The target is a UspA domain-containing protein from unclassified Candidatus Bathyarchaeota, and the starting design is a 67-residue minibinder.

Target sequence: MFKNVLVGLDGSEHSLKALETATQIAKEFSGKLTLIHVYSVAVRPIIVPEPTTFSPAGVSVITAEEASRVAQAVREAGRRVLAEGEQKAKAEKVQVETMLVEGHAVQEIVRAAKEGKFDLIVIGAKGISRIRELLLGSVTDGVVHHAACPVLVVK

Starting design: VGFYWHAAGDDINVFMDKDGRGYFYQNGVLKLSEKIDDWDPDVGLIKFLIKVLKKLHKAYEEAEANQ

Co-folded model of the target and the binder:
């Protein structure tokens, strides 16, 4: 039990607290961590007759080449988030792996937990301000509702 | 720290109030409450959570053994 732990990381303070908590759980139960970061690229390439056009209507119009560079930058930022988290877990002598995935955060976290047969998901929460009312971020709320395994939410 | 459990219809909540008292609720029923007395509240809460996880692990093992 708690041998195979999935941790959601986005680089936020709450996700780093989630990592710290999960690391201590893994130490206590002699478990392994897998750190998952899900990214999405909101910018879609638009091909126009003239290359590289900026739309004055507030809609971003970029070339396919520019969209590729944005996507690479987003992936690299995600790799750094995972590398930092991996370093922290290794400093505590915990076995750790990383997953970098493009997609919808809720869908990919829930899918990874099921396919990897994780027995615990640990993720950060936002805005838990009252004991009887828990305010959760949209990703956290979705994971709690759809995961087939226990979900630990860390404030 | 909040803990949510969805498997087998269990709903587990673990948290600490501002006075440093930890609470473990299972399916809306208080199962454990104690003062977390630690120099670092975050460390104390993690220790309380681990105590809760050990209780859950033992309960599941006992349920399997009785089948």
């Amino acid at each position: 039990m708690f041998k195979n732990v999935l941790v959601g990381l986005d680089g936020s303070e709450h996700s780093l607290k989630a990592l710290e908590t999960a690391t201590q759980i893994a130490k206590e139960f002699s478990g392994k961590l897998t750190l998952i970061h899900v990214y999405s690229v909101a910018v879609r390439p638009i091909i126009v007759p003239e290359p590289t056009t900026f739309s004055p209507a507030g809609v971003s119009v970029i070339t396919a080449e520019e969209a590729s560079r944005v996507a690479q930058a987003v992936r690299e930022a995600g790799r750094r988030v995972l590398a930092e988290g991996e370093q922290k877990a290794k400093a505590e002598k915990v076995q750790v792996e990383t997953m970098l995935v493009e997609g919808h955060a809720v869908q990919e976290i829930v899918r990874a937990a099921k396919e990897g047969k994780f027995d615990l998901i640990v993720i950060g929460a936002k805005g838990i301000s009252r004991i009887r009312e828990l305010l959760l971020g949209s990703v956290t709320d979705g994971v709690v509702h759809h995961a087939a395994c226990p979900v630990l939410v860390v404030k | 720290v909040g803990f949510y459990w969805h498997a087998a219809g269990d709903d587990i909540n673990v948290f600490m109030d501002k006075d440093g008292r930890g609470y473990f609720y299972q399916n809306g029923v208080l199962k454990l409450s104690e003062k977390i007395d630690d120099w670092d509240p975050d460390v104390g809460l993690i220790k309380f959570l681990i105590k809760v996880l050990k209780k859950l692990h033992k309960a599941y093992e006992e349920a399997e053994a009785n089948q």

The binder's first strand lies along a target strand, with binder Phe3 against target Leu152 and binder Tyr4 against target Val144 and Val153. The binder's helix covers target Gln24, Ile25, Glu28 and Phe29, also helical, and reaches the target's Met1 and Phe2.

All structures and outcomes here are computed predictions, not measurements. Each mutant is made from, and compared with, the best design so far, called the reference.

What happens on changing binder aspartate 17 to tryptophan? Asp17 sits on the second strand and has no lasting contact with the target.

Result: The score is about level, and the reference stays. Tryptophan finds no steady partner either, so its bulk probably goes unused.

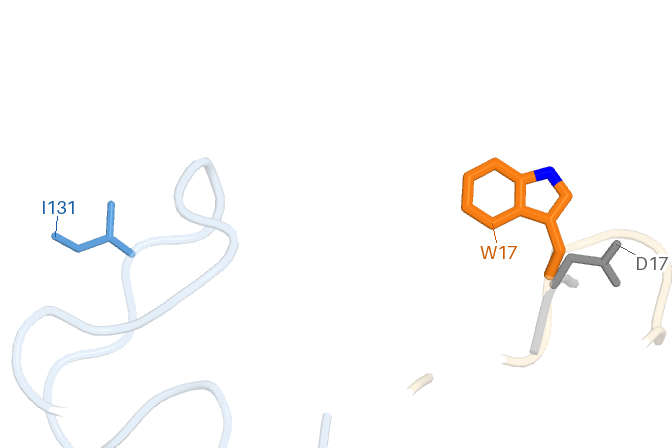
Aspartate 17 to tryptophan near target Ile131, with the old side chain gray, the new one orange and the target blue. Here and below, any dashes link polar atoms that lie close in one sampled model; the text goes by what most predictions agree on, which may be fewer bonds.

What about three swaps in the binder's helix: leucine 53 to glutamate, lysine 54 to leucine and leucine 56 to glutamate? Leu53 nestles among target Phe2, Ile25 and Phe29. Lys54 touches target Phe29 and forms a salt bridge with target Glu28, while Leu56 has no regular partner.

Result: This mutant is far inferior by the score and cannot be placed reliably on the target. Charge in a greasy patch is a plausible cause, though the lost salt bridge may matter too.

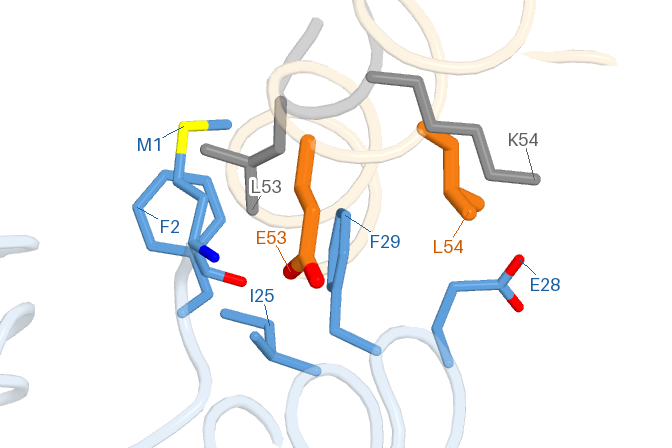
Leucine 53 to glutamate and lysine 54 to leucine, overlaid on the earlier pose beside target Phe2, Ile25, Glu28 and Phe29.

How does the binder take isoleucine 46 to glutamine with tyrosine 60 to valine? These helix residues touch target Gln24 and Met1, respectively.

Result: It roughly ties with the reference, which stands. Gln46 only grazes target Glu20, Thr21 and Gln24, and Val60 loses hold of the target, while binder Ile50 gains target Ile25. Neither original contact seems essential.

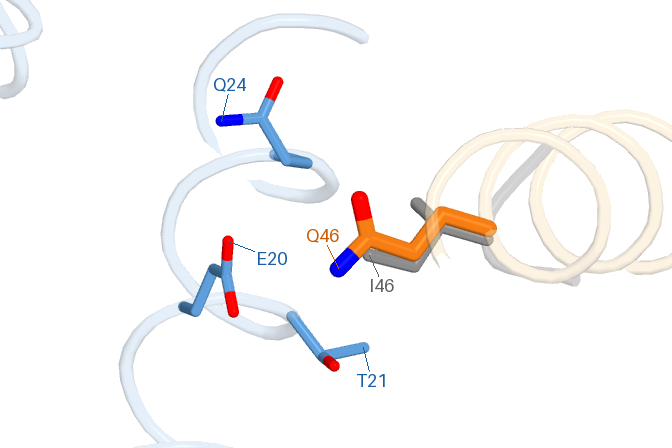
Isoleucine 46 to glutamine, with target Glu20, Thr21 and Gln24.

What comes of changing phenylalanine 3 to isoleucine, where the binder's first strand meets target Leu152?

Result: The score hardly moves, and Phe3 stays. Isoleucine also rests on target Leu152, apparently an adequate hydrophobic substitute in this setting.

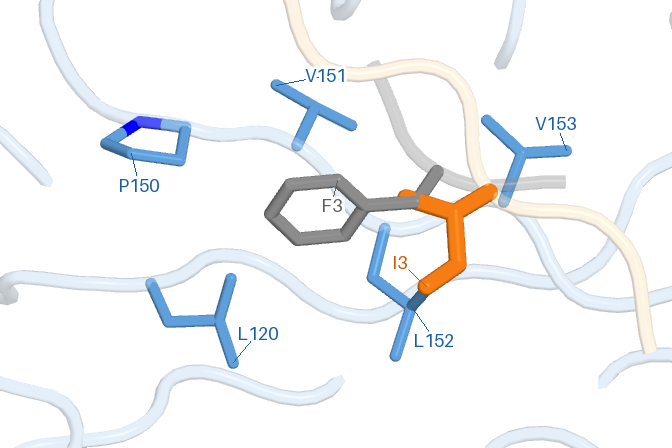
Phenylalanine 3 to isoleucine, with target Leu120 and Pro150 through Val153.

What if the binder changes alanine 8 to tyrosine and histidine 57 to alanine? Ala8, in a loop, has no steady contact, and His57, on the helix, touches target Met1.

Result: The pair is superior by the score and joins the reference. Tyr8 reaches target Pro150, and Ala57 still touches target Met1. Aromatic rings stack well on proline, which may help, but neither swap is tested alone.

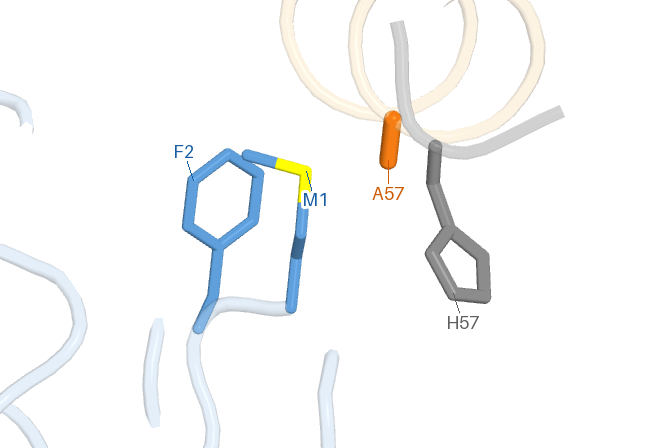
Histidine 57 to alanine, with target Met1 and Phe2.

What does leucine 53 to glutamate do by itself, where the binder faces target Phe2, Ile25 and Phe29?

Result: By the score it is far inferior, and no dependable bound arrangement emerges. This swap suffices for the damage, probably because these nonpolar neighbors cannot compensate a carboxylate for leaving water.

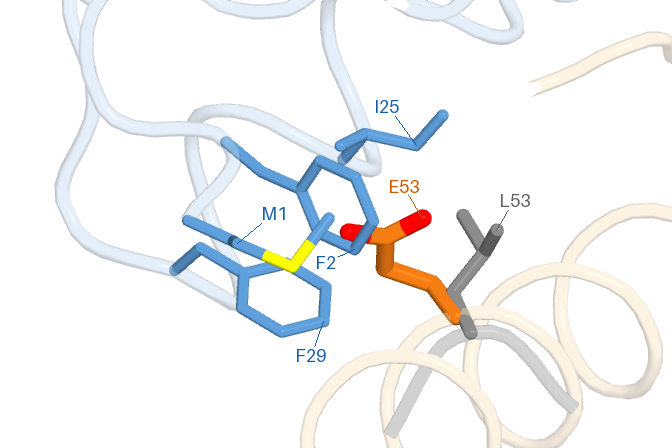
Leucine 53 to glutamate, overlaid on the earlier pose beside target Met1, Phe2, Ile25 and Phe29.

How do valine 1 to methionine, glycine 2 to serine and histidine 6 to lysine fare? Val1, at the binder's tip, brushes target Lys155. On the strand, Gly2 and His6 make backbone hydrogen bonds to target Lys155 and Val151, respectively, and His6 also touches target Val144.

Result: Superior by the score, this becomes the reference. The backbone bonds and Val144 contact persist, and binder Met1 now lies against target Lys17. Methionine's longer reach may contribute, though the credit cannot be divided.

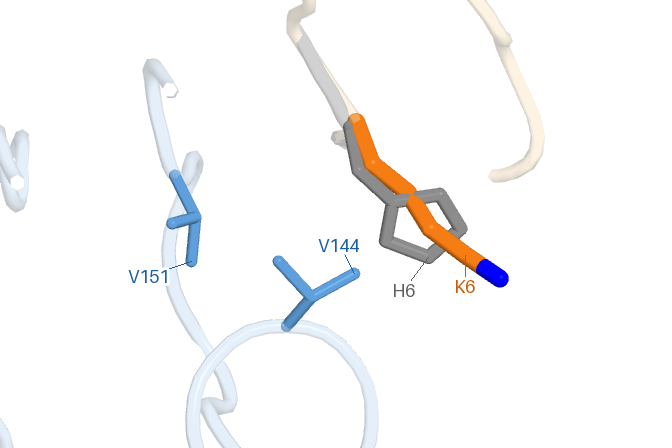
Histidine 6 to lysine, with target Val144 and Val151.

What follows from methionine 1 to tryptophan, phenylalanine 3 to isoleucine and glutamate 61 to phenylalanine? Binder Met1 meets target Lys17, Phe3 now meets target Thr21 and Val154, and Glu61 on the helix skims target Met1.

Result: The mutant is far inferior by the score. Trp1 merely brushes target Lys155, Ile3 sits on target Leu152, and Phe61 has no stable partner. Ile3 was tolerated earlier, so the other swaps or the changed setting may be responsible.

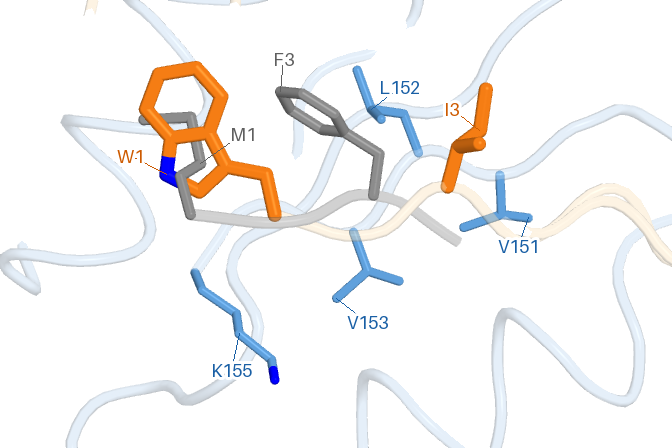
Phenylalanine 3 to isoleucine and methionine 1 to tryptophan near target Leu152 and Lys155, with the old binder overlaid on the new pose.

What about serine 2 to threonine with lysine 54 to methionine? Binder Ser2 bonds to the backbone of target Lys155, while Lys54 lies against target Glu28 and Phe29, pairing with the former's charge.

Result: This one is inferior by the score. The backbone bond and the packing survive, but neutral methionine cannot form the salt bridge, a likely cost.

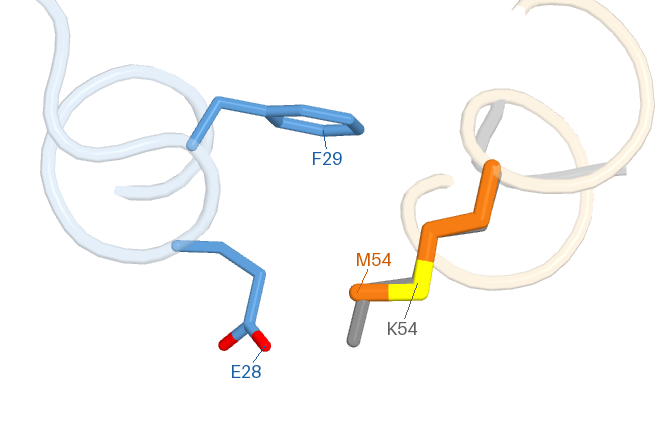
Lysine 54 to methionine, with target Glu28 and Phe29.

How does binder leucine 53 to phenylalanine play out against target Phe2, Ile25 and Phe29?

Result: It proves far inferior by the score, despite keeping those neighbors and adding target Leu152. The contacts do not explain this; perhaps the ring fits awkwardly.

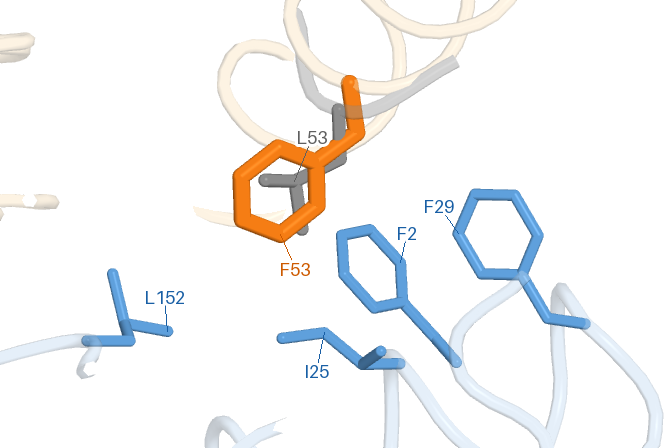
Leucine 53 to phenylalanine, with target Phe2, Ile25, Phe29 and Leu152.

What happens with leucine 49 to aspartate and isoleucine 50 to glutamate? On the binder's helix, Leu49 touches target Leu152, and Ile50 touches target Gln24 and Glu28.

Result: The pair is far inferior by the score, and its placement is uncertain. One acid would face a leucine and the other a like charge, both presumably unfavorable.

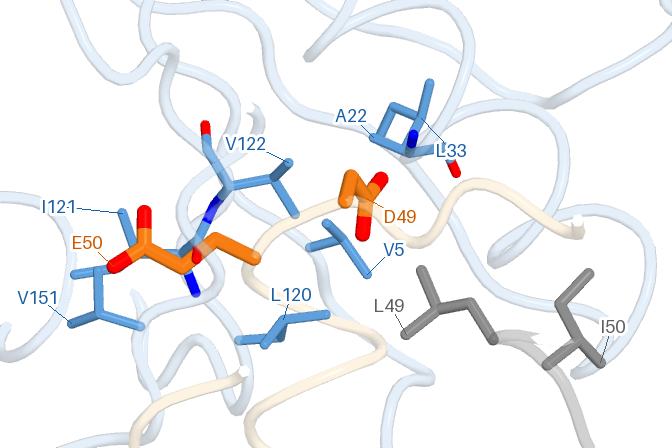
Leucine 49 to aspartate and isoleucine 50 to glutamate, overlaid on the earlier pose, with target residues including Ala22, Leu120 and Val151.

Where do phenylalanine 3 to leucine, lysine 6 to glutamine and isoleucine 50 to threonine lead? Binder Phe3 contacts target Thr21 and Val154, Lys6 contacts target Val144 and Val151, and Ile50 contacts target Gln24 and Glu28.

Result: By the score, the mutant is far inferior. Leu3 rests on target Leu152, Gln6 only skims the surface, and Thr50 retains just target Glu28. Backbone bonds at binder positions 2 and 6 vanish, as do contacts with target Lys17 and Glu20, suggesting that the binder has slipped.

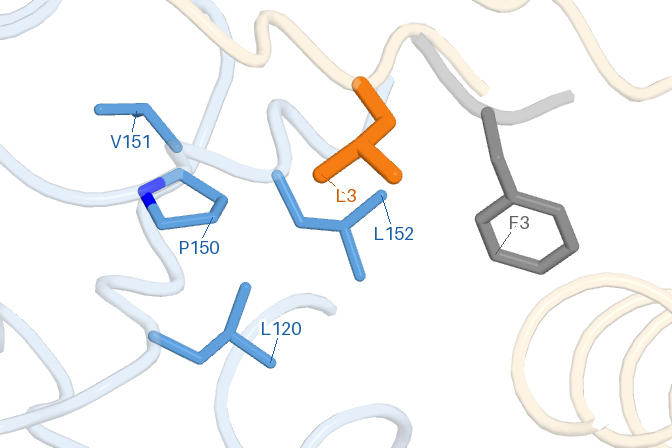
Phenylalanine 3 to leucine near target Leu120, Pro150 and Leu152, with the old binder overlaid on the new pose.

What of phenylalanine 3 to tyrosine with leucine 53 to isoleucine? Binder Phe3 lies on target Thr21 and Val154, and Leu53 on target Phe2, Ile25 and Phe29.

Result: The combination is inferior by the score. Both positions keep their partners and Tyr3 adds target Leu152, but binder Ala57 loses target Met1. The added hydroxyl or altered branching may disturb the fit.

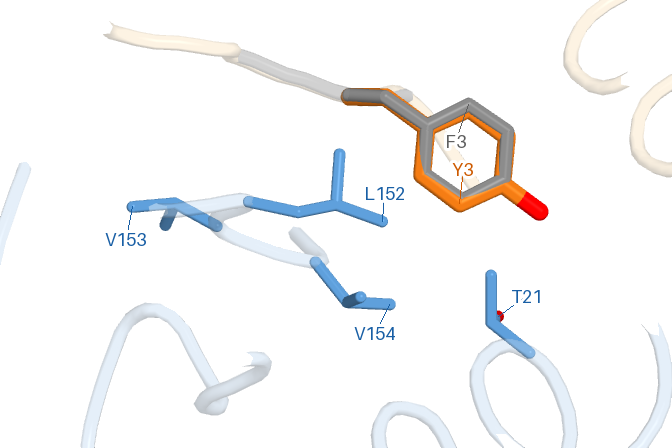
Phenylalanine 3 to tyrosine, with target Thr21, Leu152, Val153 and Val154.

How does the binder respond to isoleucine 50 to glutamine and lysine 54 to arginine? Ile50 touches target Gln24 and Glu28, while Lys54 bridges to that glutamate and touches target Phe29.

Result: It comes out far inferior by the score. Arg54 keeps the salt bridge, and Gln50 hydrogen-bonds to the backbone of target Gln24. Binder Glu61 gains target Met1, but binder Met1, Leu49 and Tyr60 lose their packing, which may outweigh the gains.

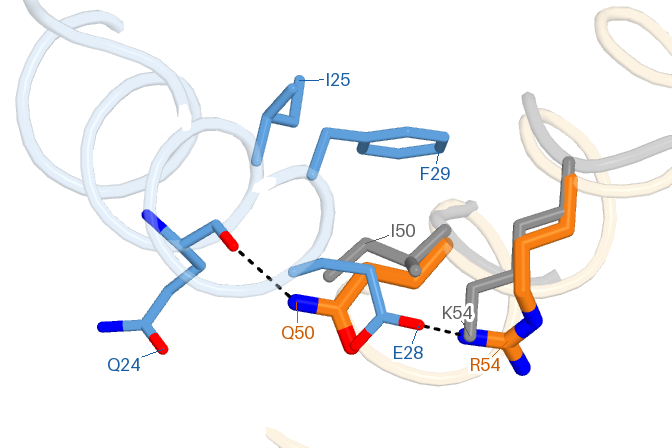
Isoleucine 50 to glutamine and lysine 54 to arginine, with target Gln24, Ile25, Glu28 and Phe29.

What do alanine 7 to leucine and tyrosine 60 to tryptophan bring? Ala7, on the binder's first strand, touches target Pro150, and Tyr60 touches target Met1.

Result: Together they are inferior by the score. Both contacts remain and Trp60 adds target Phe2, so the contacts offer no clear explanation.

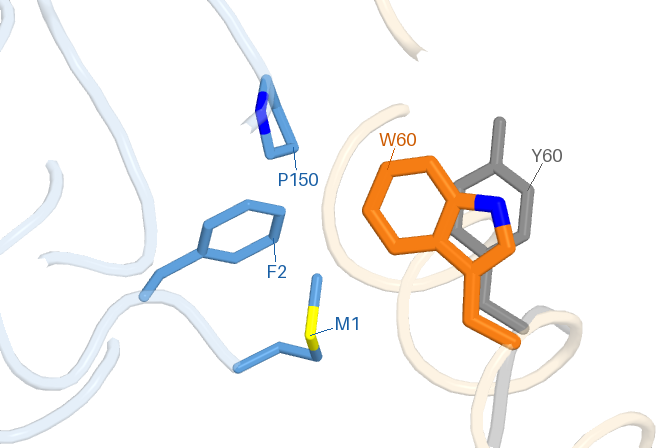
Tyrosine 60 to tryptophan, with target Met1, Phe2 and Pro150.

What if the swaps are phenylalanine 3 to alanine, lysine 6 to tyrosine and alanine 57 to isoleucine? Binder Phe3 meets target Thr21 and Val154, Lys6 meets target Val144 and Val151, and Ala57 meets target Met1 and Phe2.

Result: This mutant is far inferior by the score. Tyr6 preserves the old contacts and Ile57 adds target Phe29, but Ala3 scarcely reaches the target and binder Met1 loses target Lys17. Removing the ring at position 3 is one plausible cause.

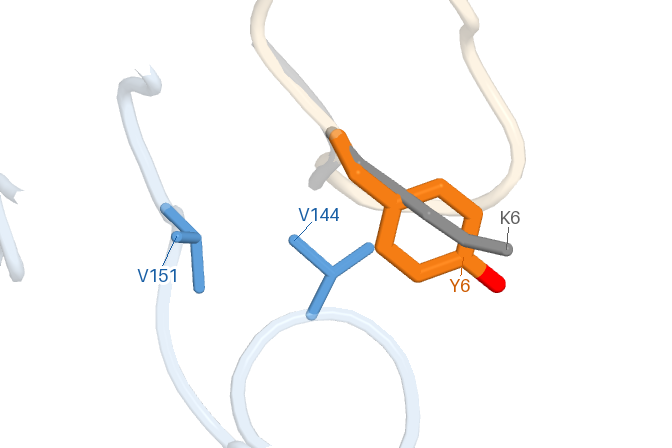
Lysine 6 to tyrosine, with target Val144 and Val151.

How does tryptophan 5 to isoleucine fare? Trp5, midway along the binder's first strand, now touches target Leu120, Pro150 and Leu152.

Result: Far superior by the score, it becomes the reference. Ile5 keeps only target Leu152. Binder Ile50 gains target Ile25, and binder Glu61 hydrogen-bonds to the backbone of target Met1, while binder Lys54 loses its packing against target Glu28 but keeps the salt bridge. Isoleucine suits strands, and its smaller size may let the helix settle better.

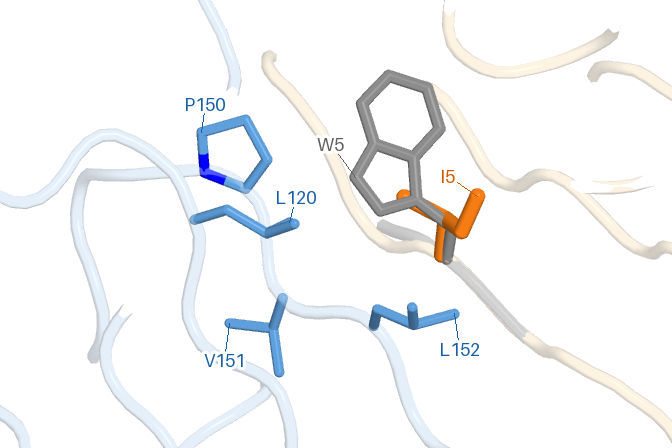
Tryptophan 5 to isoleucine, with target Leu120, Pro150, Val151 and Leu152.

What comes of methionine 1 to aspartate, serine 2 to aspartate and alanine 57 to tryptophan? Binder Met1 now grazes target Thr21, Val154 and Lys155, Ser2 bonds to that lysine's backbone, and Ala57 touches target Met1 and Phe2.

Result: The trio is inferior by the score. Asp1 makes only glancing contact, Asp2 keeps the bond and leans on target Lys155, and Trp57 retains only target Met1. Binder Leu49, Ile50 and Tyr60 each lose packing, perhaps because tryptophan nudges the helix away.

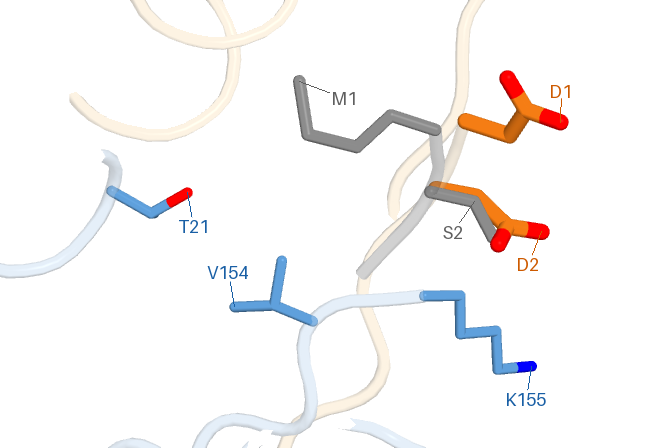
Methionine 1 to aspartate and serine 2 to aspartate, with target Thr21, Val154 and Lys155.

What about leucine 49 to tyrosine, isoleucine 50 to threonine and lysine 54 to methionine? Binder Leu49 touches target Leu152, Ile50 spans target Gln24, Ile25 and Glu28, and Lys54 engages target Glu28 and Phe29.

Result: By the score this is far inferior, with no trustworthy placement on the target. Crowding at 49, reduced hydrophobic surface at 50 and the missing charge at 54 could all contribute.

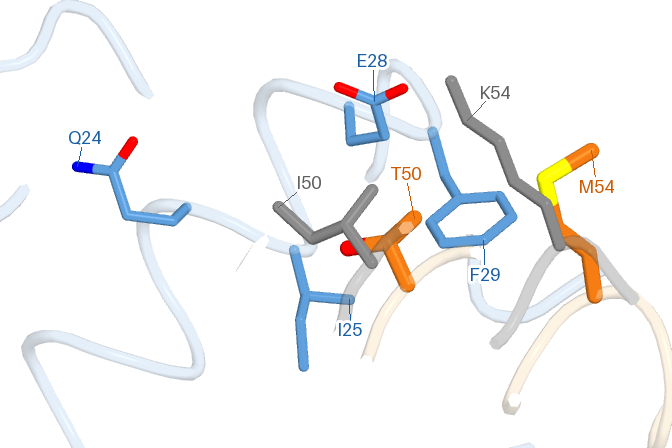
Isoleucine 50 to threonine and lysine 54 to methionine, with target Gln24, Ile25, Glu28 and Phe29.

The best design overall carries valine 1 to methionine, glycine 2 to serine, tryptophan 5 to isoleucine, histidine 6 to lysine, alanine 8 to tyrosine and histidine 57 to alanine. It is far superior to the start by the score, and its interface is predicted with confidence.

Final design: MSFYIKAYGDDINVFMDKDGRGYFYQNGVLKLSEKIDDWDPDVGLIKFLIKVLKKLAKAYEEAEANQ

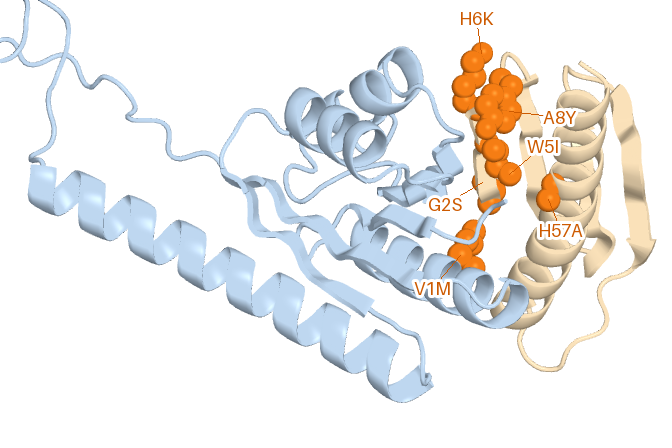
The whole final complex, with the target pale blue, the binder pale orange and side chains that differ from the start as orange spheres.

The predictions favor a binder that pairs a strand with the target's, using the backbone at positions 2, 4 and 6 to meet target Lys155, Val153 and Val151. Along that strand they favor keeping Phe3 and, most clearly, isoleucine over tryptophan at 5, against target Leu152. Binder Tyr8 beside target Pro150 and a small Ala57 are favored as a pair, and binder Met1, Ser2 and Lys6 as a group.

On the binder's helix, they favor leucine at 53 among target Phe2, Ile25 and Phe29, aliphatic side chains at 49 and 50, and lysine at 54 opposite target Glu28. Positions 17 and 46 appear more forgiving. The clearest things to avoid are an acid or an aromatic ring at 53. Combined swaps also argue against polar residues at 49 and 50, losing the charge at 54, and adding bulk merely to touch more of the target.